Q: What surface does the binder cover on its target, PTS mannose transporter subunit IIAB from Companilactobacillus?

A: It lies across a helical face and the neighboring loops and strands, a largely nonpolar patch with charged edges.

Q: These are the starting sequences.

Target: MQTTNLVNEKNVILHLKAKNQRDAVVEIVKILVRNGYVKDESEFVRDVLDREKFTTTGIGNGIAIPHGKSKGVIQSTVIFARSDYGIDWNSLDDKPVYNIFLMAINSNDEADVHLHQLARLSEKMMDDNFVKAFEAGNNVPDLVKILNGEKDKA

Binder: EKKKKEEKKEEKKELKEELKRLKKELKDEIEKMESSSGSSDDEKIEQLITAIIKLIFEIFKVKQEIKKLQ

This is the structural model for those sequences.
Amino acid sequence: MQTTNLVNEKNVILHLKAKNQRDAVVEIVKILVRNGYVKDESEFVRDVLDREKFTTTGIGNGIAIPHGKSKGVIQSTVIFARSDYGIDWNSLDDKPVYNIFLMAINSNDEADVHLHQLARLSEKMMDDNFVKAFEAGNNVPDLVKILNGEKDKA
Amino acid sequence: EKKKKEEKKEEKKELKEELKRLKKELKDEIEKMESSSGSSDDEKIEQLITAIIKLIFEIFKVKQEIKKLQ
Repeated sequence: MQTTNLVNEKNVILHLKAKNQRDAVVEIVKILVRNGYVKDESEFVRDVLDREKFTTTGIGNGIAIPHGKSKGVIQSTVIFARSDYGIDWNSLDDKPVYNIFLMAINSNDEADVHLHQLARLSEKMMDDNFVKAFEAGNNVPDLVKILNGEKDKA
Repeated sequence: EKKKKEEKKEEKKELKEELKRLKKELKDEIEKMESSSGSSDDEKIEQLITAIIKLIFEIFKVKQEIKKLQ
């Protein structure tokens, strides 16, 4: 079985400059605008942050999975971003976040696109070898391979 | 002293069983979510996302608790 890509290489970002949640989301969304995935930055940033208010996406182990669905998204995608700084995300484990998977969904797409992306990510998070590998990755080409690779097939 | 060692071993066993149960619940929720594809009910979708996020956190938490007992 061939693996499907979780991320495009252009959407693997290291060394975020932001030091808080809002600035991190803004910085990431600006990259999605530059890369042609988002046309209305303000609308999409608001949607992501509003969703975060209802349920934190800081799921523990320095990982957050913010998400949004907006007409300002041109094409649904996932972007991985890493910060060298701990960012307060109101995480469920009360610890800072360093690794951010932001899921952007076009509002015209069927809901299953968003769910498929989350399902893929959720399955990878259960694999300790995956989590260890991506945390150790320190350059874009390696991280693209790790994030898009399939490590275990039944 | 032996009693404390036996309690720790039993707690670790209970945590490993909980971990197995949570992983199964996560897989079941993912399958439920994928079988609901095509739904346009945004509220139902957000409920499923919330459930999955919580299960991932619970799994991380249980793994950390097991690690503390080693």

How are changes to the binder judged?

A: Each variant is compared with the reference, the best design so far. All structures and outcomes are computed, not measured, and reflect how a model rates each predicted interface.

Q: What does Phe57Ile + Phe60Leu do?

A: It is predicted to destabilize the complex greatly, leaving no reliable binding arrangement. In the reference, Phe57 rests against target Ile59, Leu92 and Asp93, and Phe60 against target Ile59, Gly60, Asn61 and Met125. Smaller branched side chains probably cover these loops poorly, though either change could be responsible.

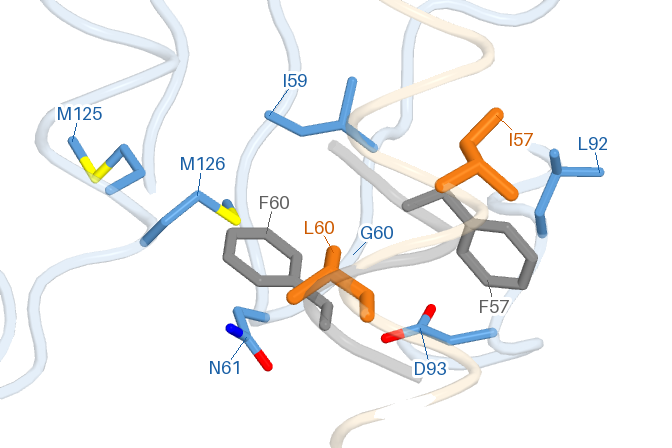
Phe57Ile + Phe60Leu near target Ile59, Leu92 and Met125, with old side chains gray, new ones orange and target residues blue. The close-ups each come from a single predicted structure, whose polar contacts are dashed; the text follows the consensus of the predictions, so the two can differ.

Q: And Ile56Ala + Lys63Leu?

A: A large loss is predicted, and the model cannot place the binder with confidence. Ile56 normally touches target Ser122, while Lys63 forms a salt bridge with target Asp128 and a hydrogen bond to the Met126 backbone. Alanine offers less surface, and leucine can form neither bond.

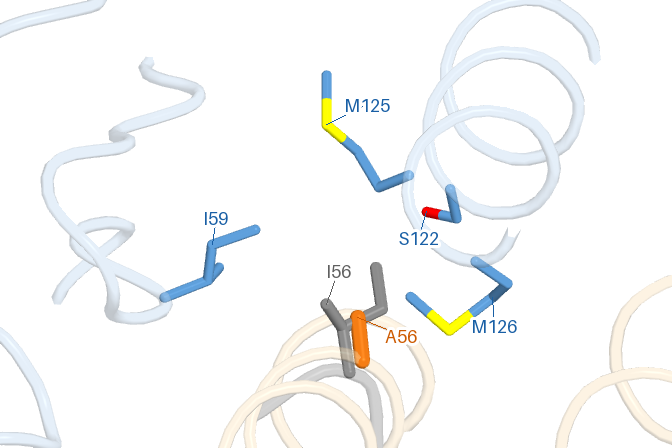
Ile56Ala beside target Ile59, Ser122 and Met126.

Q: How does Leu26His + Ile49Thr fare?

A: It is predicted to stabilize the complex and becomes the reference. His26 keeps leucine's contact with target Met126, reaches Glu123 and hydrogen-bonds to Ser122. Thr49 gives up isoleucine's contact with target His67 but stays against Leu118 and hydrogen-bonds to His114. Both put polar groups beside polar partners, so the credit cannot be divided.

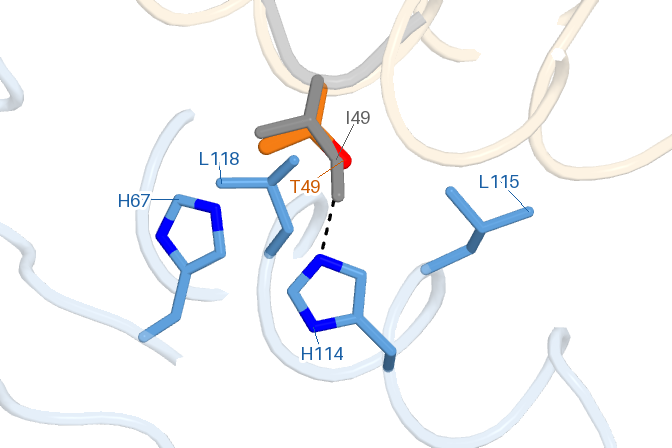
Ile49Thr beside target His67, His114 and Leu118.

Q: What about Ile52Lys + Phe60Ile?

A: This is expected to hurt badly, with no trustworthy docking. Lysine brings a charge to where Ile52 meets the nonpolar target Leu118, and isoleucine replaces the ring lying between the target's loop and Met125. Either could explain the loss.

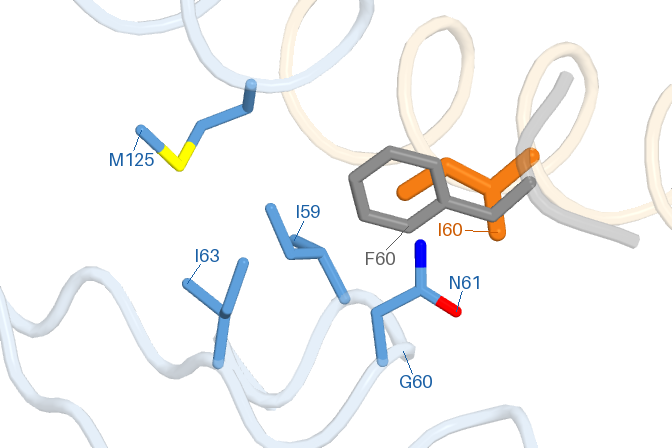
Phe60Ile beside target Ile59, Asn61 and Met125.

Q: Ser37Ala + Phe60Asp?

A: By the model, this variant is less likely to bind. Ala37 touches target Asp112 but lacks serine's hydrogen bond to it. Asp60 hydrogen-bonds to target Asn61 while giving up the ring's broad packing, probably a poor trade. Binder Ile52 also loses contact with target Leu118.

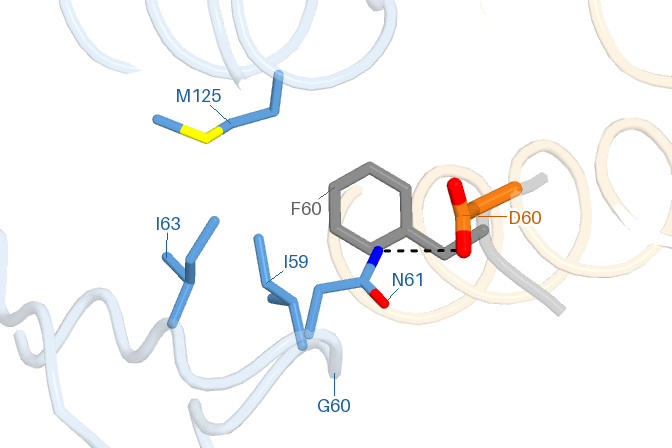
Phe60Asp beside target Gly60, Asn61 and Met125.

Q: What happens with Gly38Ala + Ile56Val?

A: The prediction hardly moves, so the reference stays. Gly38 only grazes target Asp112, and alanine finds no lasting partner. Val56 loses target Ile59 but retains Ser122 and Met126, which seems to suffice.

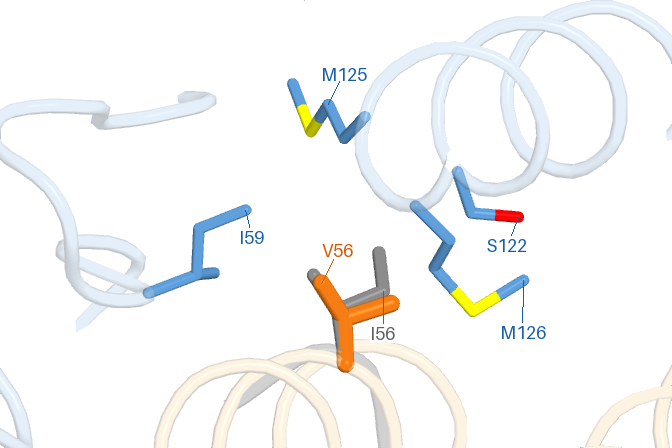
Ile56Val near target Ile59, Ser122 and Met126.

Q: And Lys63Asn?

A: A large predicted loss follows, and the binder's placement becomes uncertain. Asparagine is shorter and neutral, so it cannot form the salt bridge with target Asp128 and may not reach the Met126 backbone. Polarity alone seems insufficient here.

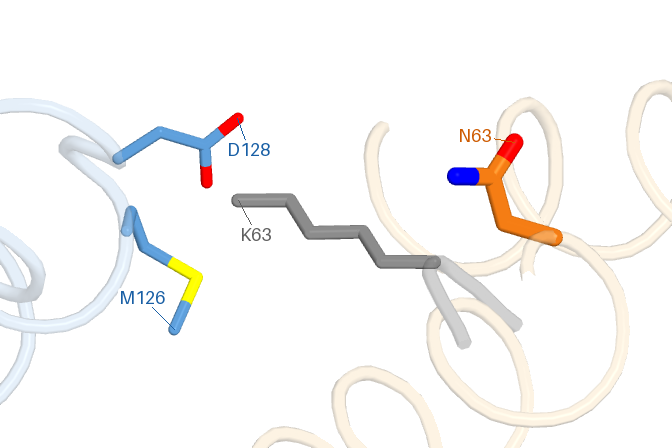
Lys63Asn, laid onto the reference's pose, near target Met126 and Asp128.

Q: How about Thr49Ser + Phe60Leu?

A: The pair is expected to hurt. Ser49 lacks threonine's hydrogen bond to target His114 and only brushes Leu118. Leu60 skims the target loop and Met125, where phenylalanine sits snugly. Both positions loosen together.

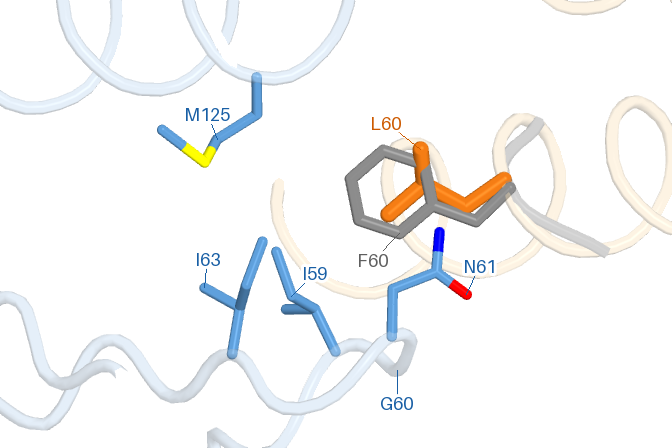
Phe60Leu near target Ile59, Asn61 and Met125.

Q: What does Phe57Met do?

A: It is predicted to destabilize the complex. Methionine keeps target Ile59 and Leu92 and adds Thr57, but loses Asp93. Elsewhere, binder His26 loses contact with target Met126. A flexible chain may seat the helix less firmly than a flat ring.

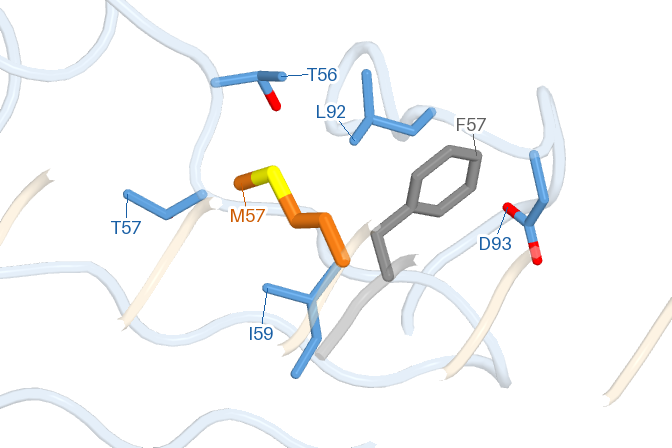
Phe57Met among target Thr57, Ile59, Leu92 and Asp93.

Q: And Thr49Ser by itself?

A: The model sees essentially no difference, and threonine stays. Serine again loses the bond to target His114 and makes only light contacts, so that bond appears dispensable. This points to Phe60Leu as the main cost in the earlier pair.

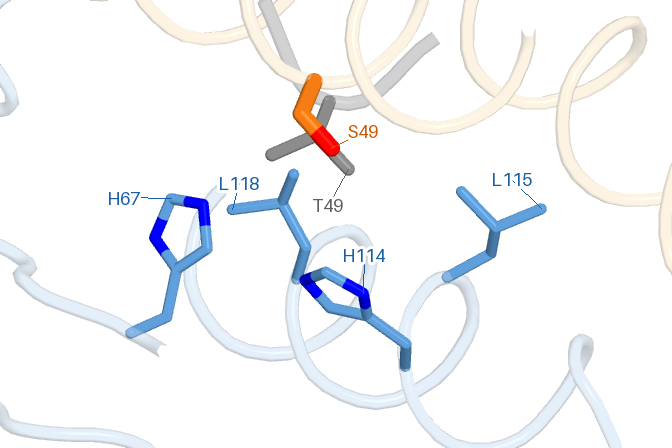
Thr49Ser near target His67, His114 and Leu118.

Q: Phe57Val?

A: This variant is far less likely to bind, by the model. Valine still touches target Ile59 and Leu92 but misses Asp93, and binder Phe60 and Lys63 each lose some packing. A small side chain here probably unsettles the neighboring turns of the helix.

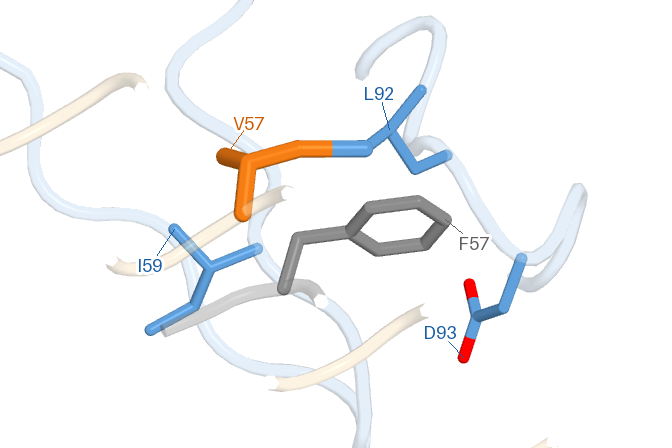
Phe57Val near target Ile59, Leu92 and Asp93.

Q: What about Ile56Val alone?

A: It is predicted to be neutral and is not carried forward. This time valine meets target Ile59, Ser122 and Met126, just as isoleucine does, so the extra carbon seems to matter little.

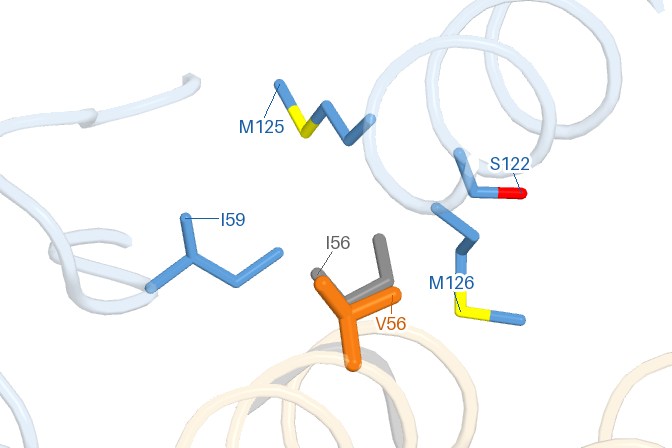
Ile56Val beside target Ile59, Ser122 and Met126.

Q: How does Lys27His + Ser36Phe do?

A: It brings a predicted gain and becomes the reference. Neither Lys27 nor His27 has a persistent target contact. Phe36 settles against target Leu115, where serine had no steady partner, and binder Glu34 gains a backbone hydrogen bond to target His116. The new nonpolar contact is a plausible cause, though neither change is tested alone.

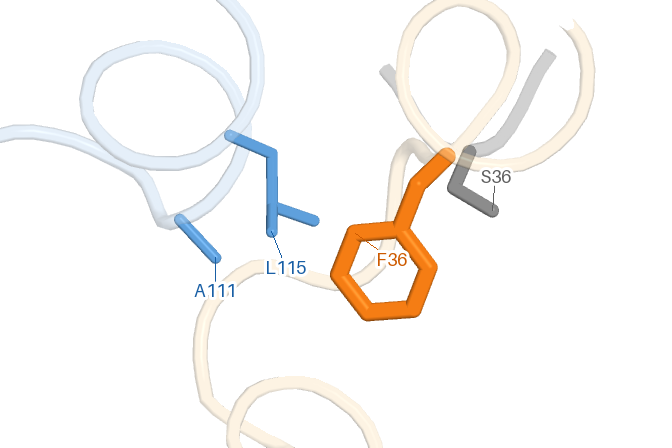
Ser36Phe beside target Ala111 and Leu115.

Q: And Phe36Tyr + Phe57His?

A: The complex is expected to be about as stable, so the reference stands. Tyr36 keeps target Leu115 and adds Ala111. His57 retains target Leu92 and Asp93, and swaps packing against Ile59 for a hydrogen bond to its backbone. Set beside methionine and valine, this suggests that position 57 suits an aromatic ring, even a polar one.

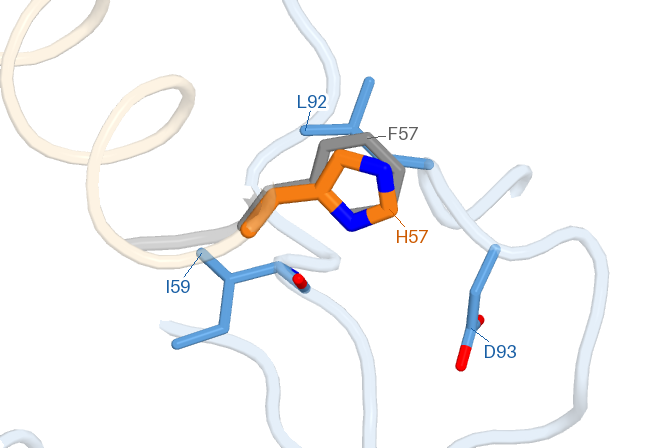
Phe57His among target Ile59, Leu92 and Asp93.

Q: What comes of Glu34Leu + Lys63Met?

A: A loss is predicted. Leu34 removes a negative charge near target Glu123 and touches Leu115 and His116, but the backbone bond to His116 goes, as does binder Phe36's contact with Leu115. Met63 touches target Asp128 without either of lysine's bonds. Binder Lys67 takes over the salt bridge, apparently without making up for the two changes.

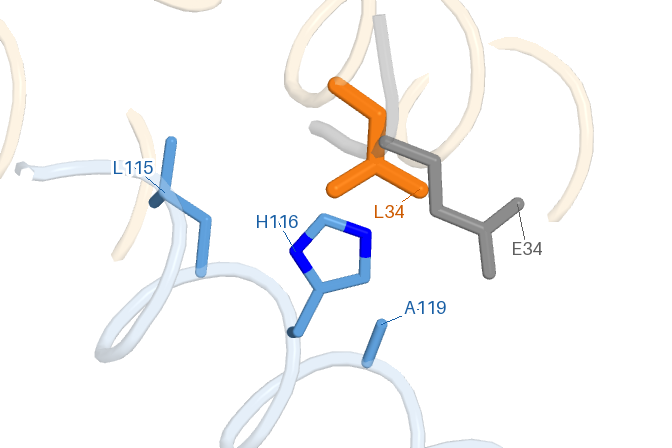
Glu34Leu near target Leu115, His116 and Ala119.

Q: And Ile53Leu?

A: It is expected to help and becomes the reference. Leucine keeps isoleucine's contacts with target Ile59 and Ile65 and also reaches Thr57. Branching farther from the backbone may fit this hollow better, and leucine generally favors helices.

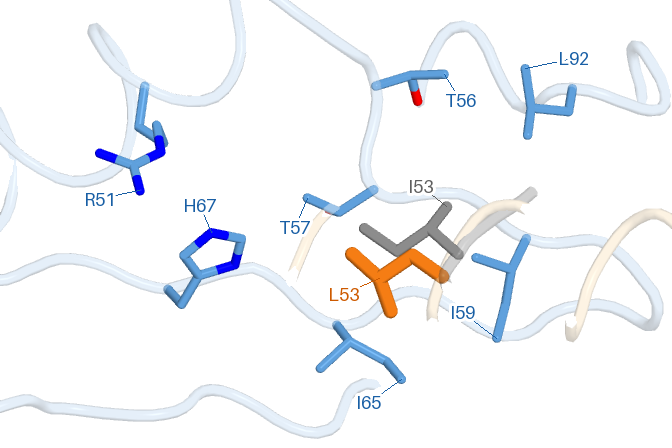
Ile53Leu among target Thr57, Ile59 and Ile65.

Q: Which design is best overall?

A: The one carrying Leu26His + Lys27His + Ser36Phe + Ile49Thr + Ile53Leu, a large predicted gain over the start with a confidently modelled interface.

Final binder: EKKKKEEKKEEKKELKEELKRLKKEHHDEIEKMESFSGSSDDEKIEQLTTAILKLIFEIFKVKQEIKKLQ

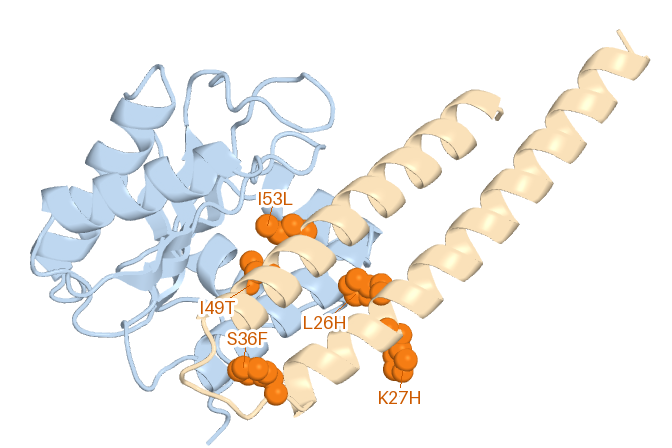
The whole final complex, with the target pale blue, the binder pale orange and side chains that differ from the start as orange spheres.

Q: What does this target want from a binder?

A: The predictions favor an interface carried mainly by the second helix: an aromatic ring at 57 against target Leu92 and Asp93, phenylalanine at 60 between the target loop and Met125, and lysine at 63 for target Asp128 and the Met126 backbone. Leucine is preferred at 53, while 56 accepts isoleucine or valine and 49 threonine or serine. With less certainty, since the changes come in pairs, they favor histidine at 26 near target Ser122 and an aromatic at 36 against target Leu115.

They argue against replacing the rings at 57 or 60 with nonaromatic side chains, or removing the charge at 63. Lysine at 52 and alanine at 56 are also suspect, though each appears only alongside another change.